User: The target is 3-deoxy-D-manno-octulosonate 8-phosphate phosphatase from a candidate division Zixibacteria bacterium, an enzyme on the pathway to the sugar Kdo of bacterial lipopolysaccharide. The binder is an antibody Fv, with a VH and a VL chain. I number each chain sequentially from its first residue.
Target sequence: MKNLTDRLRKIELVIFDVDGVLTDDTIFIGQNGAEFKRFNIADGLGIFIAKKYGLKIAFSSGRQSSATQARAKELGIIDIHQGTADKIDFYNQLKSKYNLDDENIAFVGNDLTDVNVMRQCGLAFTVPVSPSIVLKSADFITKKSGGAGVAREVLDMILDARGIDEEKRLP
Starting binder: VH: EVQLVESGGGLVKPGGSLKLSCAASGFTFSNYLMSWVRQSPEKRLEWVAEVSDSGRRTYYPDTLTGRFTISRDNAKNTLYLEMTSLRSEDTAMYYCASKRKYREYWGQGTLVTVSA VL: DIVMTQSPSSLAVSVGEKVTMSCRSSQSLDPEENFKGGLAWFQQKPGQSPKMLIYWNSNRASGVPDRFTGSGSGTDFTLTISSVQAEDLAVYYCKQYDNGITFGGGTKLEIK

Co-folded model of the target and the binder:
Amino acid sequence: MKNLTDRLRKIELVIFDVDGVLTDDTIFIGQNGAEFKRFNIADGLGIFIAKKYGLKIAFSSGRQSSATQARAKELGIIDIHQGTADKIDFYNQLKSKYNLDDENIAFVGNDLTDVNVMRQCGLAFTVPVSPSIVLKSADFITKKSGGAGVAREVLDMILDARGIDEEKRLP
Amino acid sequence: EVQLVESGGGLVKPGGSLKLSCAASGFTFSNYLMSWVRQSPEKRLEWVAEVSDSGRRTYYPDTLTGRFTISRDNAKNTLYLEMTSLRSEDTAMYYCASKRKYREYWGQGTLVTVSA
Amino acid sequence: DIVMTQSPSSLAVSVGEKVTMSCRSSQSLDPEENFKGGLAWFQQKPGQSPKMLIYWNSNRASGVPDRFTGSGSGTDFTLTISSVQAEDLAVYYCKQYDNGITFGGGTKLEIK
Repeated sequence: MKNLTDRLRKIELVIFDVDGVLTDDTIFIGQNGAEFKRFNIADGLGIFIAKKYGLKIAFSSGRQSSATQARAKELGIIDIHQGTADKIDFYNQLKSKYNLDDENIAFVGNDLTDVNVMRQCGLAFTVPVSPSIVLKSADFITKKSGGAGVAREVLDMILDARGIDEEKRLP
Repeated sequence: EVQLVESGGGLVKPGGSLKLSCAASGFTFSNYLMSWVRQSPEKRLEWVAEVSDSGRRTYYPDTLTGRFTISRDNAKNTLYLEMTSLRSEDTAMYYCASKRKYREYWGQGTLVTVSA
Repeated sequence: DIVMTQSPSSLAVSVGEKVTMSCRSSQSLDPEENFKGGLAWFQQKPGQSPKMLIYWNSNRASGVPDRFTGSGSGTDFTLTISSVQAEDLAVYYCKQYDNGITFGGGTKLEIK
């Protein structure tokens, strides 16, 4: 697919929604309000490799979570914004920070709060189980469900389009 | 209300030059990819040029490369098309279009006639 | 370049009738699995500029009536108007944006 490959090659920044993308859209809540999330290990390796090859990675979440902050720290993600439904402001801040056009930015979302960013960014991804308006706003629907390797799938597609195959991705 | 208003068309002799403008309002201009599309007297539509939202990237069909230059001024909400070495086959209505993946808005066009 | 061929070049129907028009590409426009299609349909009413009706093969643009349906894949695409209205008098164009951008030659719809 020449058009998809050309669009993937232009991507320099990938912004991930957290709940329902990096997670299975569930949280564990303890008695004292402790919150735990389950993140996918393959996504972690995907992010590590993508950063090694110069991709910028950001997390954007409507939910404030110390678990998300801890995961971002573990993966060396400096561009993280939580606790607001207004994801378009963070998108525009990153676009300015890195001097990018919309065509250089991919966004991976799964819910209504993601639609405005998905409609603006260069390449919008969603997961199979998403609301109708989100599916209609996405350029691509991942094979993986949220929490099951979505970030790895998206990042591998981008690296493949750059000619960085599995041999080159070896540690 | 989204408005795209083209101007700068007219009668030009072969080999001449024109600069078209498109004034945009009713939307955040700097968030949109912009393009020019022309329609011949035979009603055929042809894509002419495209420019990214910042103006840094421009794209042209191979057949028009080198004669036409697209640019934008986001501070003035204005799109431009510089045309040089004009030929009779460049006679057309030139439309300005704003693009998102799910929507395109078109202006009313400006007529360019290339005739001796 | 991908050549887009539309048929018929023109047709005339009565209000309320169903209309089908066709667009064929010289190369397959099939997207990679799970990727959206690269075919759009435009309507140009007399004296007006083109207006997008359908994008990504089958998605209706905002404000487009339900009577307009886009379908097809590969090299063969169809625009259907289920019950033609008087205001549907126009030329209809397909556009591919899968590899470059090219338009079909148009189908003129007249109302009897």
Where does the binder sit, and how do we know?

Advisor: Everything here, structures and effects on binding alike, is computed from predicted complexes and judged at the interface; nothing is measured. In the model, VH covers an acidic stretch of the target, Asp101, Asp102 and Glu103, with Lys95 nearby. VL covers the target's N-terminal end around Leu4 and a second strip from Leu135 to Ile141.

User: Round one mutates VL Glu32 to Trp. Glu32 is in CDR-L1 and rests against the target's Leu4. Suppose the mutation were present: would this become a poorer binder of the target?

Advisor: Yes, a poorer one is predicted, so the running best stays as it was. Trp32 still rests against Leu4, and VH Tyr59 even gains contact with the target's Glu103. The listed contacts don't explain the loss.

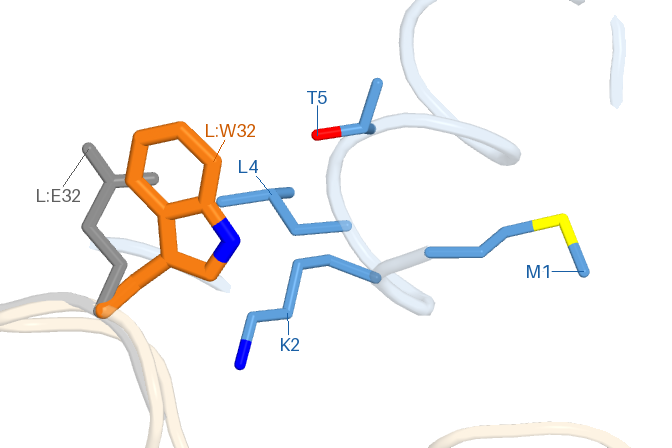
VL Glu32 to Trp, with the old side chain in gray, the new one in orange and target residues Met1, Lys2, Leu4 and Thr5 in blue. Dashes in these pictures mark polar contacts in a single prediction; some don't hold up in repeat predictions, and the text doesn't count them.

User: Next is VL Asn34 to Met, also in CDR-L1. Asn34 lies against the target's Phe140 and Ile141. It pairs backbone to backbone with Ile141, and its side chain hydrogen-bonds to that same backbone. With Met there, is binding tightened or loosened?

Advisor: Loosened, and by a large margin, according to the prediction. The running best is unchanged. Met34 keeps no steady contact with the target, and VL Trp56 loses its contact with Ser137 and Ala138. VH Arg57 picks up a salt bridge with Asp101, which evidently doesn't compensate. A likely reason is that Met's side chain can't replace the hydrogen bond Asn made.

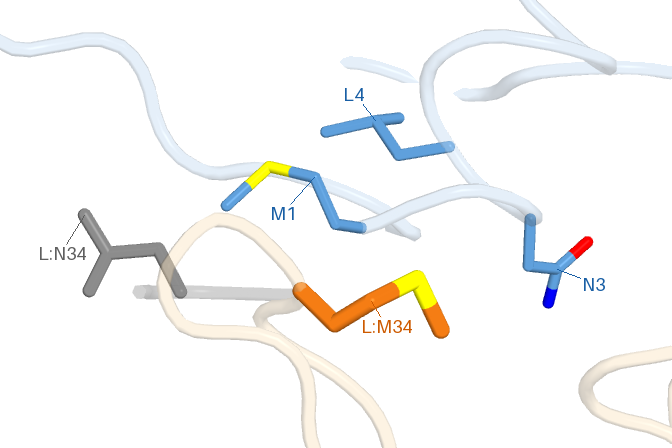
VL Asn34 to Met, with the old binder laid onto the new pose, near target residues Met1, Asn3 and Leu4.

User: Now VH Ser54 to Gly, in CDR-H2. Ser54 hydrogen-bonds to the target's Asp101 through both its backbone and its side chain. Say we engineered Gly into the binder. Gain, loss, or no real change in binding?

Advisor: A gain is predicted, and the mutation is carried forward into the running best. Gly54 keeps the backbone hydrogen bond and gives up the side-chain one. Meanwhile its neighbor Arg56 gains a backbone hydrogen bond to Asp101 and closer contact with it, and Arg57 now touches Glu103. Perhaps the smaller residue lets the arginines sit closer to these acids.

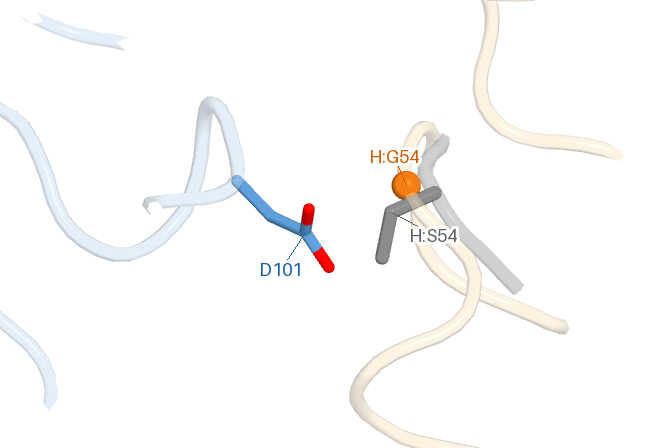
VH Ser54 to Gly, beside target residue Asp101.

User: On that new running best, take VL Phe35 to Tyr in CDR-L1. Phe35 lies against the target's Leu4, Asp139 and Phe140. What is the expected affinity change?

Advisor: An increase, so Tyr35 joins Gly54 in the running best. The ring keeps all three contacts and adds Lys2. The side chain also hydrogen-bonds to the backbone of Lys2 and to Arg7. The likely benefit is the added hydroxyl, which brings polar contacts while the aromatic surface is kept.

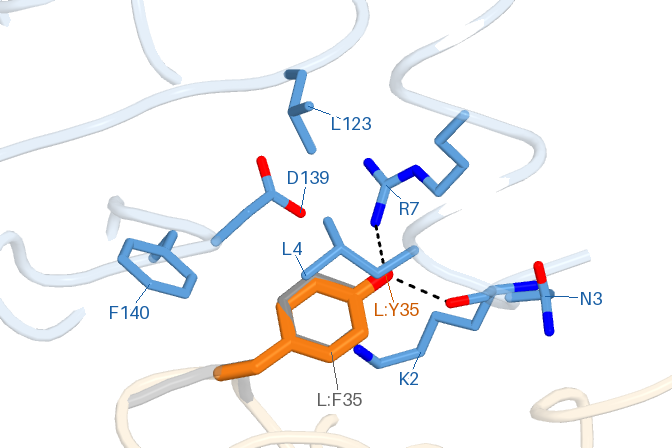
VL Phe35 to Tyr, among target residues Lys2, Leu4, Arg7, Asp139 and Phe140.

User: VL Tyr97 to Asp comes next, in CDR-L3. Tyr97 touches the target's Lys2 and pairs with it backbone to backbone. Explain how Asp changes binding.

Advisor: It is predicted to leave binding about as it was, and the running best stays put. That is surprising, because Asp97 holds no steady contact with the target. The model seems to tolerate losing this contact with Lys2, though the contacts don't show why.

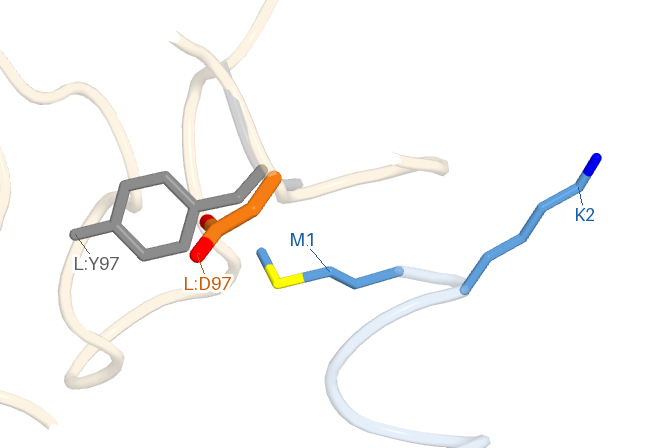
VL Tyr97 to Asp, near target residues Met1 and Lys2.

User: And VL Tyr97 to Leu, at the same position with the same contacts to lose? Does it do anything to binding at all?

Advisor: Yes, the prediction is that it weakens it, and the running best is kept. Leu97 also loses its hold on Lys2. Here, though, VH Arg56 loses its salt bridge with Asp101 and its contacts with Asn99, while VL Pro31 and Tyr35 gain contact with Met1. As Asp97 was neutral, the Arg56 losses are the likelier cause.

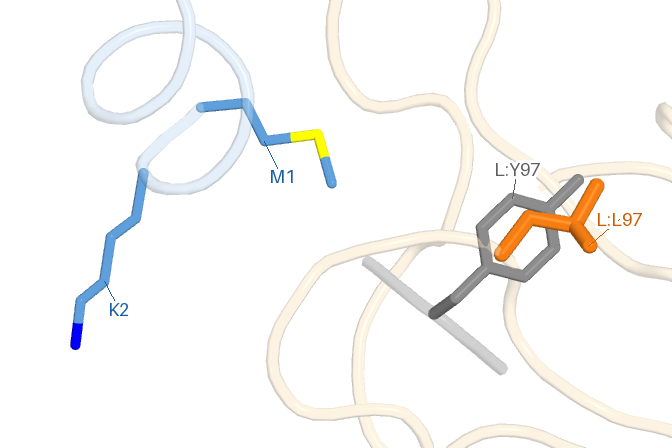
VL Tyr97 to Leu, near target residues Met1 and Lys2.

User: Then VH Glu50 to Ile, in CDR-H2. Glu50 only grazes the target's Met1. Suppose Ile were present: a poorer binder of the target?

Advisor: Yes, a poorer one by prediction, and the running best doesn't change. Ile50 has no steady contact with the target, while VL Tyr97 gains a backbone hydrogen bond to Asn3. Since so little was lost in direct contact, the interface doesn't really account for the drop.

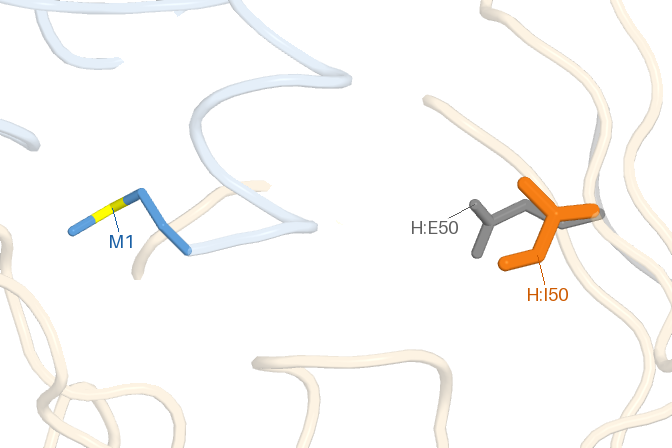
VH Glu50 to Ile, near target residue Met1.

User: What about VH Tyr102 to Phe, in CDR-H3? Tyr102 lies against the target's Arg119. Is binding tightened or loosened?

Advisor: Seemingly neither, in the model, so the running best stands. Phe102 lies against Arg119 just as Tyr did. The aromatic ring is probably what counts here, since the lost hydroxyl had no listed contact with the target.

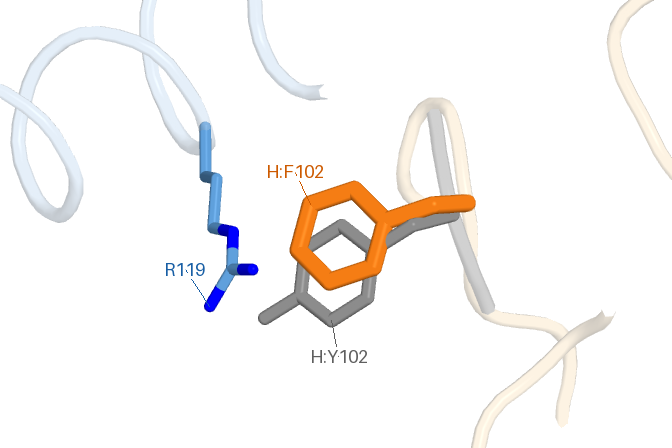
VH Tyr102 to Phe, beside target residue Arg119.

User: Back to VL position 35, this time Tyr35 to Asn. Tyr35 touches Lys2, Leu4, Asp139 and Phe140 on the target, and hydrogen-bonds to Arg7 and the Lys2 backbone. Say we engineered Asn in. Gain, loss, or no real change?

Advisor: A large loss is predicted, and Tyr35 remains in the running best. Asn35 keeps only Leu4, and VH Tyr59 loses contact with Lys10. Asn is polar but small and has no ring, so it probably can't cover the same surface.

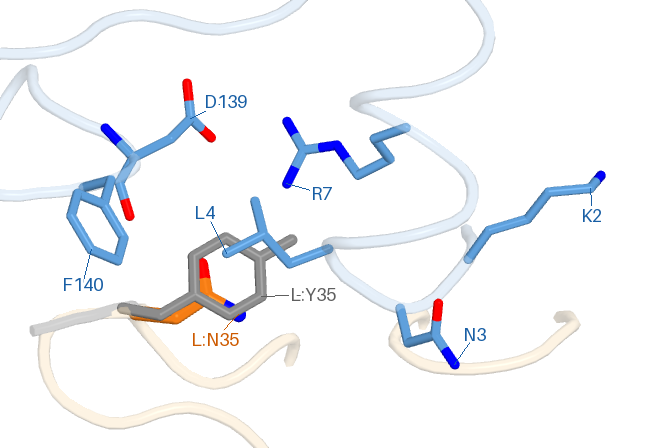
VL Tyr35 to Asn, among target residues Lys2, Leu4, Arg7, Asp139 and Phe140.

User: Consider VH Arg56 to Gln, in CDR-H2. Arg56 forms a salt bridge with the target's Asp101, also bonds to it through its backbone, and hydrogen-bonds to Asn99. What is the expected affinity change?

Advisor: A decrease, leaving the running best in place. Gln56 still hydrogen-bonds to Asp101 and to the Asn99 backbone, but the salt bridge is gone. Gln carries no charge, which is probably a handicap beside an acid.

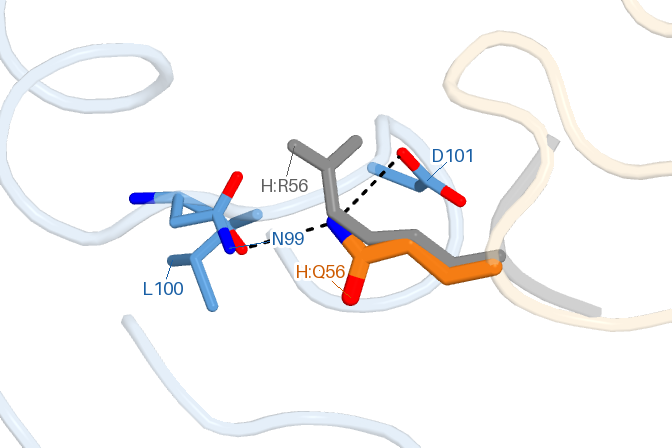
VH Arg56 to Gln, near target residues Asn99, Leu100 and Asp101.

User: VH Gly54 to Tyr puts a large side chain where Gly54 offers only a backbone hydrogen bond to the target's Asp101. How does it change binding?

Advisor: It erodes it, by prediction, and Gly54 stays. Tyr54 keeps that hydrogen bond and gains contact with Lys95, but Arg56 loses its contacts with Asn99. The bulk may disturb its neighbor.

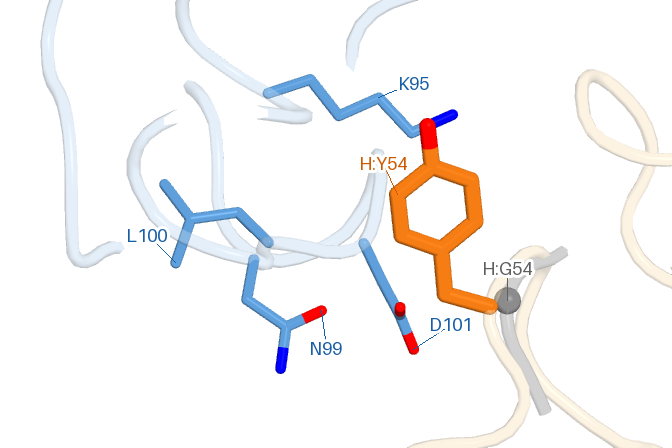
VH Gly54 to Tyr, near target residues Lys95, Asn99 and Asp101.

User: Does VL Trp56 to Lys, in CDR-L2, do anything to binding at all? Trp56 spreads over the target's Lys2, Ser137, Ala138 and Asp139.

Advisor: Yes, it is predicted to weaken it, and the running best holds. Lys56 gains a salt bridge with Asp139 but gives up the broad contact. VL Glu32, Tyr35 and Lys36 each lose a contact too. One charge pair probably can't replace the large aromatic surface.

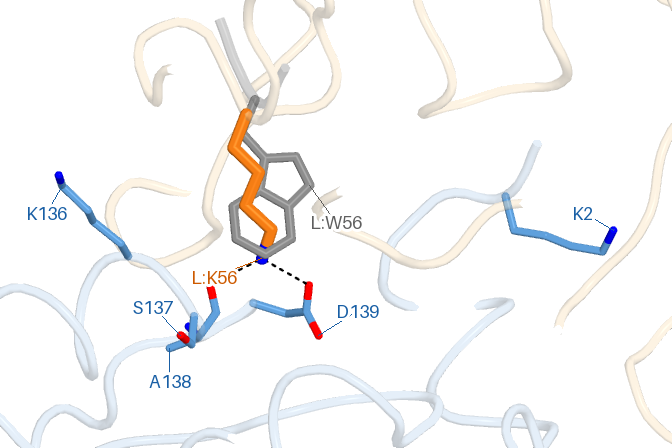
VL Trp56 to Lys, among target residues Lys2, Ser137, Ala138 and Asp139.

User: Now VL Asn34 to Trp. Asn34 still touches Phe140 and Ile141 and bonds to the Ile141 backbone through both backbone and side chain. Suppose Trp were present: a poorer binder?

Advisor: Yes, and a far poorer one in the prediction, so Asn34 stays. Trp34 keeps the contact with both residues and the backbone pairing. What goes is the side-chain hydrogen bond, along with VL Glu32's contact with Leu4. As with Met34, losing that hydrogen bond is a plausible cause.

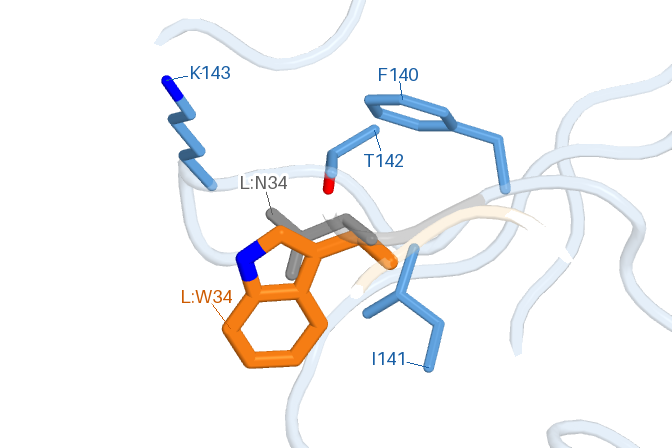
VL Asn34 to Trp, near target residues Phe140 and Ile141.

User: VH Asp53 to Ser, in CDR-H2, then. Asp53 forms a salt bridge with the target's Lys95 and hydrogen-bonds to the Asp102 backbone, yet it sits close to the like charges of Asp101 and Asp102. Is binding tightened or loosened?

Advisor: Loosened, and heavily, by the model's reckoning; the running best is unchanged. Ser53 hydrogen-bonds to Glu103 instead, and VH Tyr59 loses its own hydrogen bond there. Ser removes the like-charge crowding but also the partner for Lys95, and that lost charge pair probably matters more.

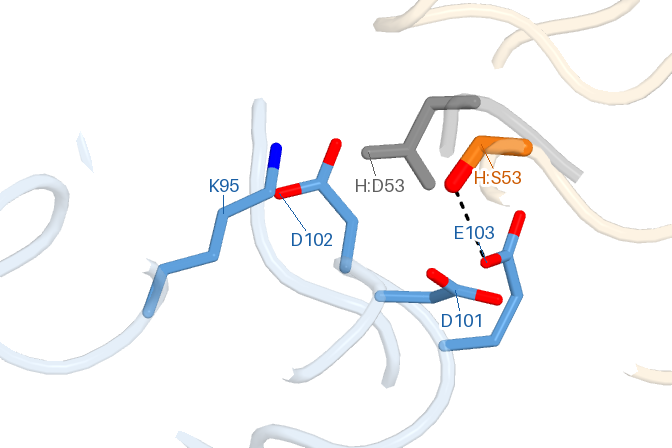
VH Asp53 to Ser, among target residues Lys95, Asp101, Asp102 and Glu103.

User: Say we engineered VL Tyr35 to Arg, giving up the ring and hydroxyl that reach Lys2, Leu4, Arg7, Asp139 and Phe140 on the target. Gain, loss, or no real change?

Advisor: A loss is predicted, and Tyr35 is kept. Arg35 touches only Leu4, and VL Glu32 loses its contact there. Like Asn, Arg lacks the aromatic ring, which probably explains much of the lost coverage.

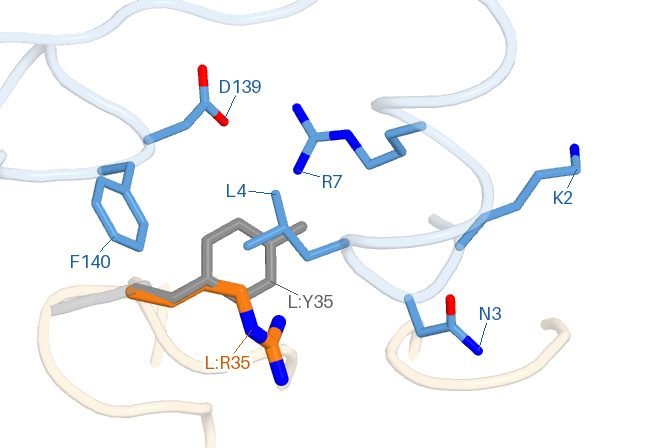
VL Tyr35 to Arg, among target residues Lys2, Leu4, Arg7, Asp139 and Phe140.

User: What is the expected affinity change for VL Gly38 to Arg, in CDR-L1? Gly38 has only a glancing contact with the target's Lys2.

Advisor: None to speak of, so the running best stays. Arg38 forms a salt bridge with Asp139 but also sits near the like charge of Arg7. The two effects may roughly cancel.

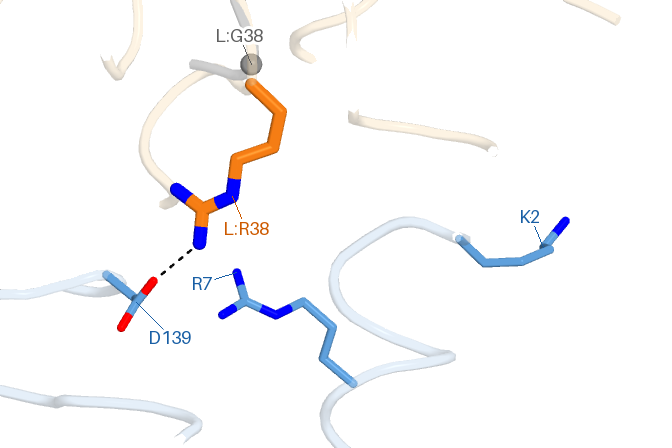
VL Gly38 to Arg, near target residues Lys2, Arg7 and Asp139.

User: And VL Glu32 to Trp again, now with Gly54 and Tyr35 in place? Glu32 still rests against the target's Leu4. What happens to binding?

Advisor: The mutation is predicted to erode it, as it did on the starting binder, so the running best stands. This time Trp32 loses Leu4 and only brushes Lys2. That may contribute, but Trp32 fell short in the first round with Leu4 still in contact, so it can't be the whole story.

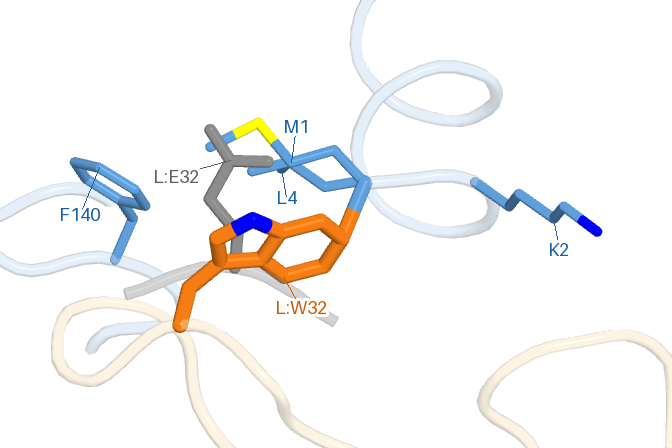
VL Glu32 to Trp in the later background, near target residues Met1, Lys2, Leu4 and Phe140.

User: So which design comes out on top overall?

Advisor: The one carrying two mutations, VH Ser54 to Gly and VL Phe35 to Tyr. It is predicted to bind far better than the starting binder.
Final binder: VH: EVQLVESGGGLVKPGGSLKLSCAASGFTFSNYLMSWVRQSPEKRLEWVAEVSDGGRRTYYPDTLTGRFTISRDNAKNTLYLEMTSLRSEDTAMYYCASKRKYREYWGQGTLVTVSA VL: DIVMTQSPSSLAVSVGEKVTMSCRSSQSLDPEENYKGGLAWFQQKPGQSPKMLIYWNSNRASGVPDRFTGSGSGTDFTLTISSVQAEDLAVYYCKQYDNGITFGGGTKLEIK

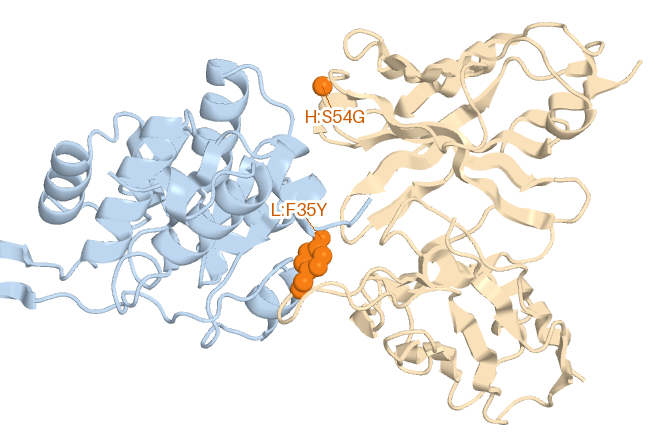
The whole final complex, with the target in pale blue, the binder in pale orange and the side chains that differ from the start as orange spheres.

User: What does this target want from a binder, then?

Advisor: On the VH side, the predictions favor charges matched to the target's: an acid at 53 for Lys95 and an arginine at 56 for Asp101. Position 54 does best with Gly; Ser and Tyr both rank lower. At 102 an aromatic ring against Arg119 seems enough, with or without a hydroxyl.

On the VL side, they favor Asn at 34, whose side chain bonds to the Ile141 backbone; neither greasy Met nor bulky Trp replaces it. Position 35 wants an aromatic ring, preferably with Tyr's hydroxyl, and position 56 wants Trp's broad surface over Ser137 to Asp139.

Avoid trading a broad aromatic contact for a small or charged side chain, as at VL 35 and 56, and avoid removing a charge that has a partner. A new salt bridge is no guarantee either, as VL Lys56 and Arg38 suggest. Keeping Glu at VL 32 and VH 50 is also favored, though the contacts don't say why. VL 97 is less clear: Asp is tolerated and Leu is not, so direct contact there may matter less than what happens to its neighbors.